# Mutations in a minibinder against a bacterial SCP orthologue

The target was a bacterial SCP orthologue domain-containing protein.

Target sequence: MAKKIRVDEGRAALDAVRAAAAASTRASRTDLATAVRYLLQLLVEKAPGNSVEMRVPPFGAAQVIEGPRHTRGTPPNVVETDPDTWIAVATGAEHWTDAASAGRIRASGTRSDLSDLLPLRP

Starting binder sequence: MMIIKLLKGKKLRVEIDGKTVTVEQEEIKLVKAPDYVMISFEALGEYYIIIFEKDKNGEIPPLVKALNPKGYEVDAEYVKQ

Computed backbone of the complex, before any changes:
């Protein structure tokens, strides 16, 4: 049974991540996971579709952006990044193109640049 | 609830709310990493992305969270044969 992350739950997780960063500490694994998944949920809501698979292991993955899909259910475009990078680009703390240039975003296919969709408004 | 069983020949048997489907190896996308395994497949008209996070001993616990293509969480149980 699918469960949508509530706005208050997602915002609380993002607040906890920000507070940990301000204190020069690491947010809890639970707060990091919730923040990652909530931001993926917002991305899907902004650009629904099945043409790009956004992966943020180990916490989550989602398909986004309208376009052609394969008959076997696998999208032609894959984007992968780590949780810290995802949170940074999704919230606007870092520009997508800077993270990509630094090698922190791994992408294949022609529709792997999500910069026009970011930042999200949590 | 979803139940996923690994079958002989690297097929998956997927049970979703009492309905069962077999997913052939060719229809499964698998990503292996040091700290997780991710499996993607289609079943009953829906596409699923399952991340099996490894614990600190490198083992996969039997109950994990899965995501559907909309990024919503679903509960999944991994049962090894």
């Amino acid at each position: 049974m699918a469960k949508k992350i509530r706005v208050d739950e997602g915002r609380a997780a993002l607040d906890a991540v920000r507070a940990a960063a301000a204190a020069s500490t690491r947010a809890s694994r639970t707060d990091l996971a919730t923040a990652v998944r909530y931001l993926l949920q917002l991305l899907v809501e902004k650009a629904p579709g099945n043409s790009v698979e956004m992966r943020v292991p180990p916490f989550g993955a989602a398909q986004v952006i309208e376009g052609p899909r394969h008959t076997r259910g696998t999208p032609p475009n894959v984007v992968e990044t780590d949780p810290d990078t995802w949170i940074a680009v999704a919230t606007g703390a870092e520009h997508w193109t800077d993270a990509a240039s630094a090698g922190r975003i791994r992408a294949s296919g022609t529709r792997s640049d999500l910069s026009d969709l970011l930042p999200l408004r949590p | 609830m979803m139940i996923i069983k690994l079958l002989k020949g690297k097929k998956l048997r997927v049970e979703i709310d009492g309905k069962t489907v077999t997913v052939e190896q060719e229809e499964i996308k698998l990503v292996k990493a040091p700290d997780y395994v991710m499996i993607s497949f289609e079943a009953l008209g829906e596409y699923y992305i399952i991340i099996f996070e490894k614990d600190k001993n490198g083992e996969i616990p039997p109950l994990v969270k899965a995501l559907n293509p909309k990024g919503y969480e679903v509960d999944a149980e991994y049962v090894k044969q």

All structures and mutational effects were computed predictions rather than measurements.

## I51Y + E73R

In the starting binder, the first template, Ile51 lay against target Pro58 and Gly60, while Glu73 formed a salt bridge with target Arg37 and a backbone hydrogen bond with Lys3. The mutant was predicted to bind more loosely and was discarded. It could not be placed reliably; added bulk, charge repulsion or both may have been responsible.

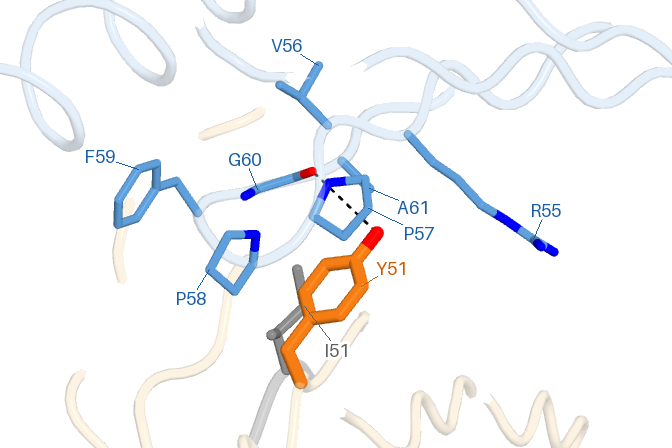
I51Y near target Pro58 and Gly60, with the old side chain gray, the new one orange and target residues blue. The close-ups each come from a single predicted structure, whose polar contacts are dashed; the text counts only contacts that most of the models share.

## I49T

Binder Ile49 touched target Glu53, Ala61, Ala62 and Gln63. The mutant's predicted affinity stayed about level, and the template was retained. The smaller threonine reached only Ala61, although a new hydrogen bond from the binder's Gly45 backbone to target Arg69 may have compensated.

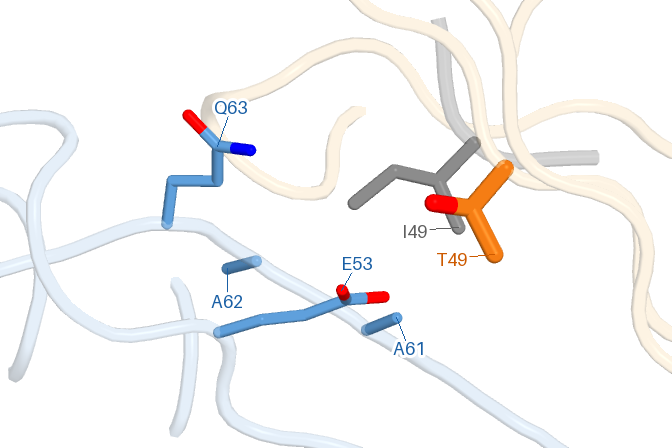
I49T with target Glu53, Ala61, Ala62 and Gln63.

## I51D

This mutation alone replaced the isoleucine covering target Pro58 and Gly60. The computed outcome was a loss of engagement, so Ile51 stayed. No dependable complex emerged, plausibly because a carboxylate is costly to bury against a nonpolar surface.

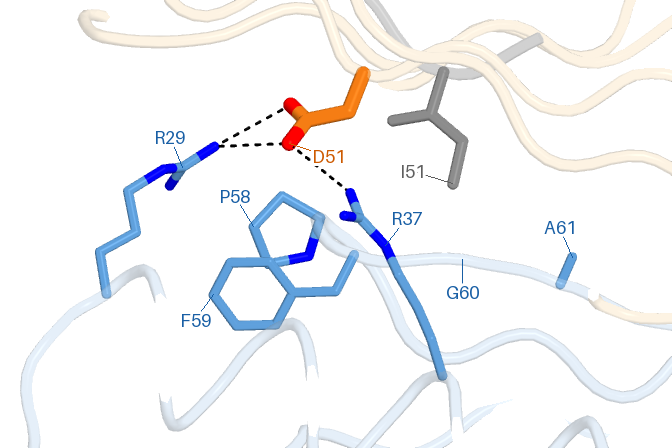
I51D near target Pro58, Phe59 and Gly60.

## L67M

Binder Leu67 rested on target Gly60 and Ala61. The mutant was predicted to bind more tightly and became the template. Methionine kept these contacts and also reached target Arg37 and Leu40, while binder Ile51 gained Pro57. The longer, flexible side chain may have helped the surfaces settle together.

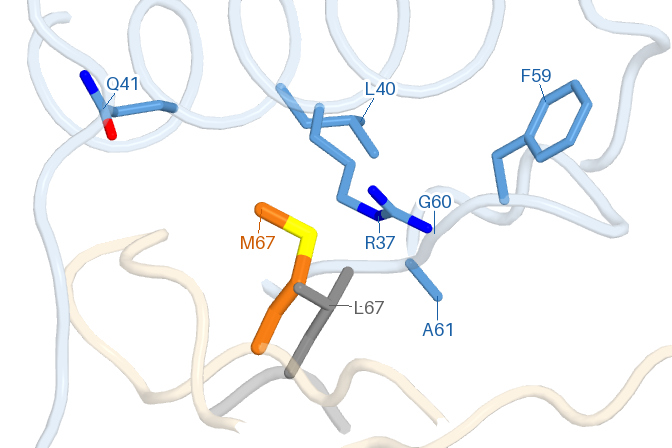
L67M among target Arg37, Leu40, Gly60 and Ala61.

## E53D + E73R

Binder Glu53 and Glu73 formed salt bridges with target Arg29 and Arg37, respectively. Predicted affinity sank far below that of the template, which was kept. The binding geometry became uncertain. Shortening one acid and reversing the other's charge could have disrupted both bridges, but their effects were not separable.

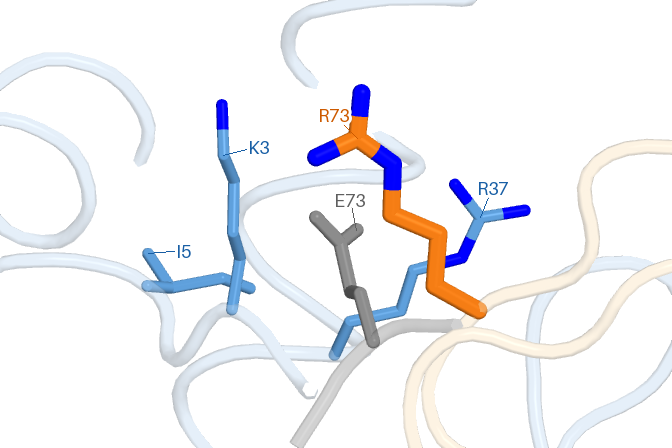
E73R near target Lys3, Ile5 and Arg37.

## V31E + I51V

Binder Val31 only grazed target Arg55, and Ile51 covered Pro57, Pro58 and Gly60. The computed outcome was a large improvement, and both mutations were carried forward. Glu31 formed a salt bridge with Arg55, despite lying near the target's acidic Glu80. Val51 no longer reached Pro57, and binder Tyr36 lost its hydrogen bond to Glu80. The new bridge was a plausible cause, though it was not tested alone.

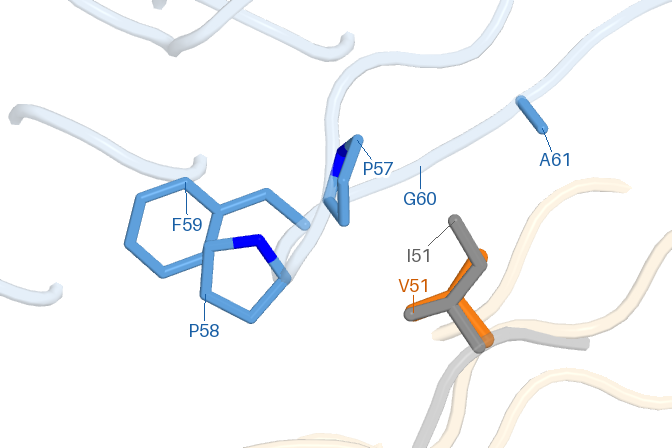
I51V beside target Pro57, Pro58 and Gly60.

## G71M

Binder Gly71 made marginal contact with target Gln41 and Val44. The mutant was predicted to bind much more loosely and was dropped. It had no reliable placement, perhaps because the neighbouring target helix left no room for a long side chain.

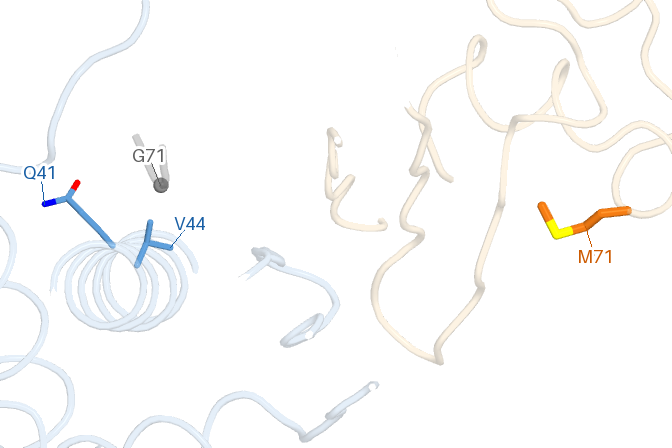
G71M laid onto the earlier design's pose, with target Gln41 and Val44.

## E53R

Binder Glu53 paired with target Arg29 and touched Pro58 and Phe59. Predicted affinity fell far below the template's, so the glutamate stayed. Arginine still touched Arg29 and Pro58, but replacing a salt bridge with adjacent positive charges probably made the contact repulsive.

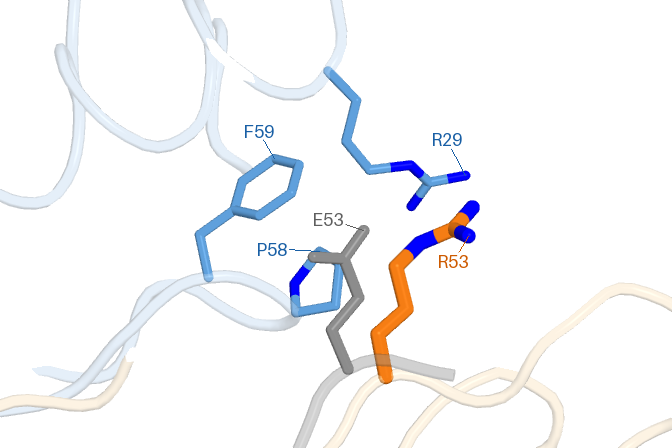
E53R with target Arg29, Pro58 and Phe59.

## A66L

Binder Ala66 just brushed target Arg37. The computed outcome was a large loss, and the mutation was set aside. Leucine made no persistent contact with the target, and the contacts did not explain a loss of this size.

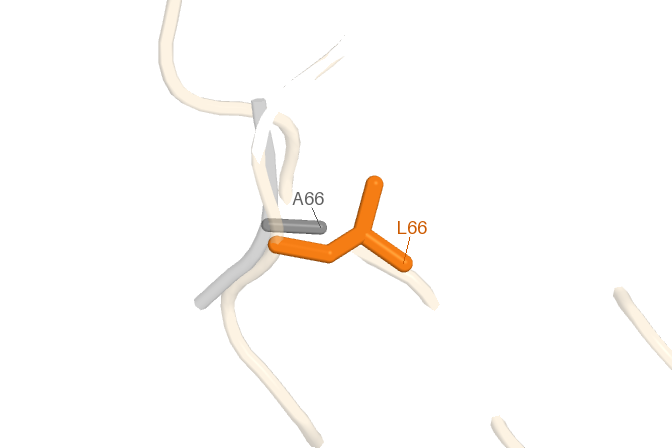
A66L, with no target residue close enough to be drawn.

## E31W + E42F

Binder Glu31 and Glu42 formed salt bridges with target Arg55 and Arg69, respectively. The mutant was predicted to bind far more loosely, leaving the template unchanged. Trp31 lay against Arg55 and Phe42 against target Thr71, but aromatic packing apparently could not replace the lost charge pairs.

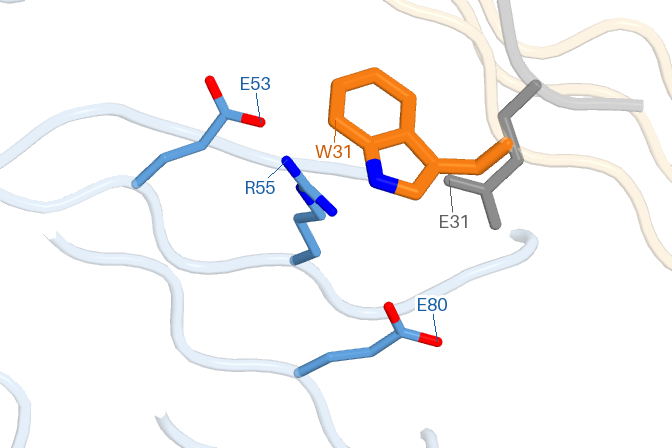
E31W with target Glu53, Arg55 and Glu80.

## E42N + E73Y

Binder Glu42 paired with target Arg69, while Glu73 paired with Arg37, touched Ile5 and hydrogen-bonded to the Lys3 backbone. Predicted affinity dropped sharply, and neither mutation was kept. Asn42 made no lasting contact, whereas Tyr73 preserved the backbone bond and touched Ile5 and Arg37. Again, the combined loss of salt bridges was the likely cause.

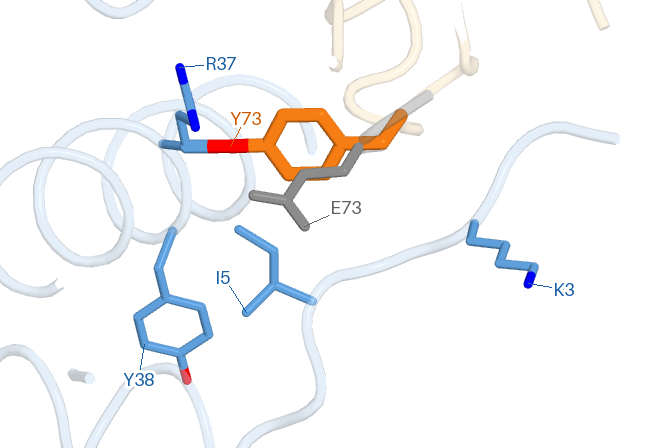
E73Y with target Lys3, Ile5, Arg37 and Tyr38.

## K65V

Binder Lys65 lightly touched target Arg37. The computed outcome was a large loss of engagement, so lysine remained. No trustworthy complex was obtained, and so slight an original contact offered little explanation.

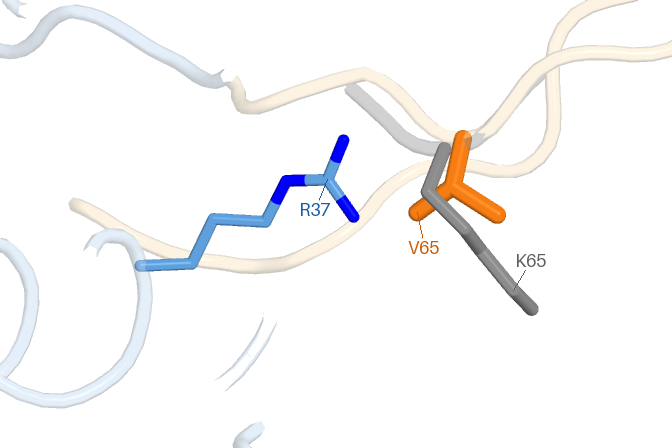
K65V near target Arg37.

## Y47H + M67L

Binder Tyr47 lay against target Gln63, and Met67 against Arg37 and Leu40. The mutant was predicted to bind more tightly and became the template. His47 added a hydrogen bond to Gln63, while the restored Leu67 kept methionine's contacts, although binder Glu27 lost a salt bridge with target Arg72. The new bond may have helped, and methionine appeared dispensable in this background, but neither mutation was isolated.

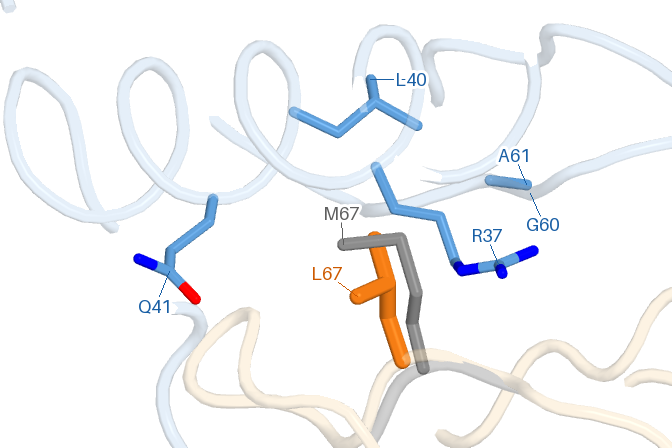
M67L among target Arg37, Leu40, Gly60 and Ala61.

## V51I

Binder Val51 touched target Pro58 and Gly60. Predicted affinity rose above the template's, and the reversion was adopted. Isoleucine regained Pro57, probably covering the nonpolar patch more fully. This suggested that the earlier gain from V31E + I51V had come from the glutamate.

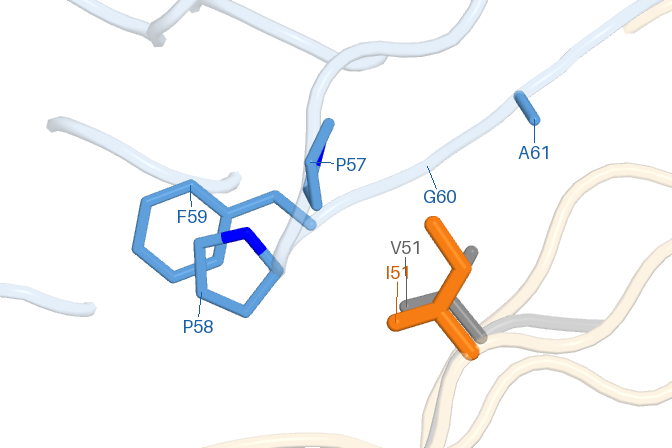
V51I beside target Pro57, Pro58 and Gly60.

## S40N + K65L

Binder Ser40 had no consistent target contact, while Lys65 now lay against target Arg37. The computed outcome was a large loss, and both mutations were discarded. The complex was poorly defined. As with K65V, a hydrophobic residue had replaced the lysine, although Asn40 might also have contributed.

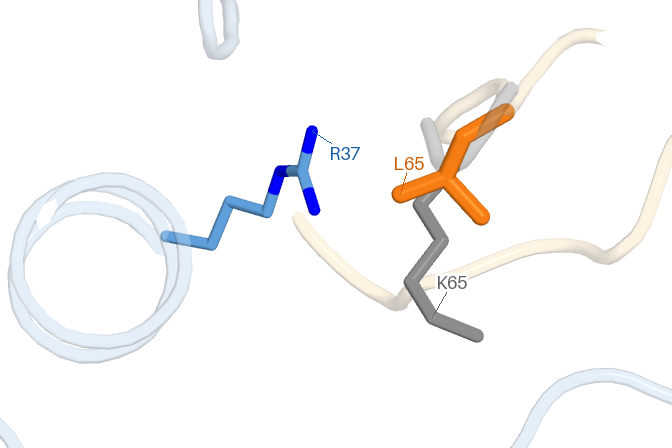
K65L near target Arg37.

## L67Y + K70L

Binder Leu67 contacted target Arg37 and Leu40, and Lys70, in a loop, skimmed Val44. The mutant was predicted to bind much more loosely and was not retained. Its placement was uncertain. Tyrosine may have been too bulky for a site that accepted leucine and methionine, but K70L could not be excluded as the cause.

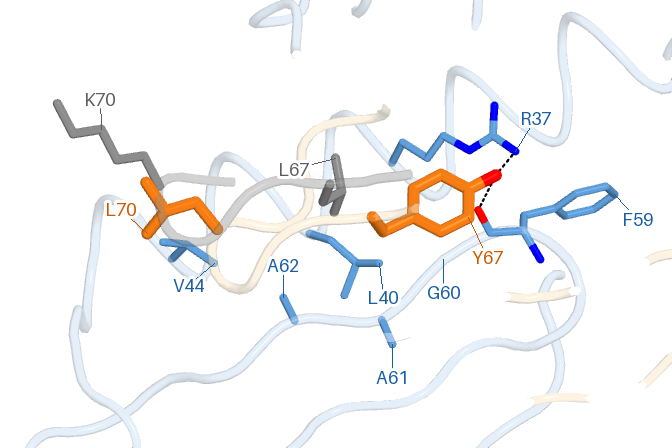
L67Y + K70L near target Arg37, Leu40 and Val44.

## G45A

Binder Gly45, in a loop, made no stable target contact. Predicted affinity sank below the template's, so glycine was kept. Alanine made only glancing contact with target Arg69; the loop may have needed a backbone conformation more accessible to glycine.

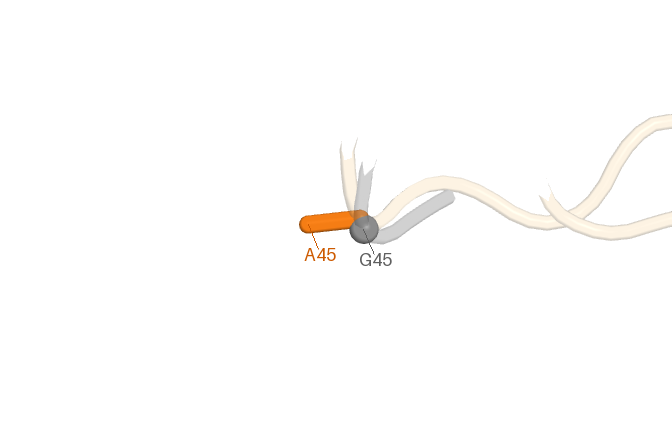
G45A, with no target residue near enough to be drawn.

## The final design and the target's preferences

The best design was the template left by V51I. It differed from the start only by V31E + Y47H, and was predicted to bind far more tightly, with a confidently modelled interface.

Final binder sequence: MMIIKLLKGKKLRVEIDGKTVTVEQEEIKLEKAPDYVMISFEALGEHYIIIFEKDKNGEIPPLVKALNPKGYEVDAEYVKQ

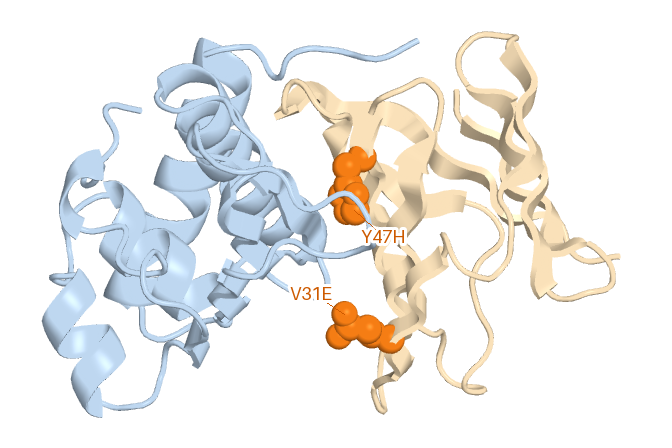
The final complex, with the target pale blue, the binder pale orange and side chains differing from the start as orange spheres.

The predictions favored acidic side chains facing the target's arginines: binder Glu31 against Arg55, Glu53 against Arg29 and Glu73 against Arg37. The evidence was most direct for Glu53, as the others were changed only in pairs. Between these charges, they favored medium-sized nonpolar residues, with Ile51 over target Pro57, Pro58 and Gly60, and leucine or methionine at binder position 67 against Arg37 and Leu40. Binder His47 offered a hydrogen bond to target Gln63, and position 49 tolerated isoleucine or threonine. Binder Tyr72, Glu73 and Val74 held the target's N-terminal segment, while Tyr36 and Met38 touched target Pro57 and Arg55, respectively.

The predictions disfavored mutants that removed or reversed the interface acids, including Glu42, or placed aspartate or tyrosine at position 51. They also argued against enlarging binder Gly45, Ala66 or Gly71 and against making Lys65 hydrophobic, even though these residues made little contact with the target.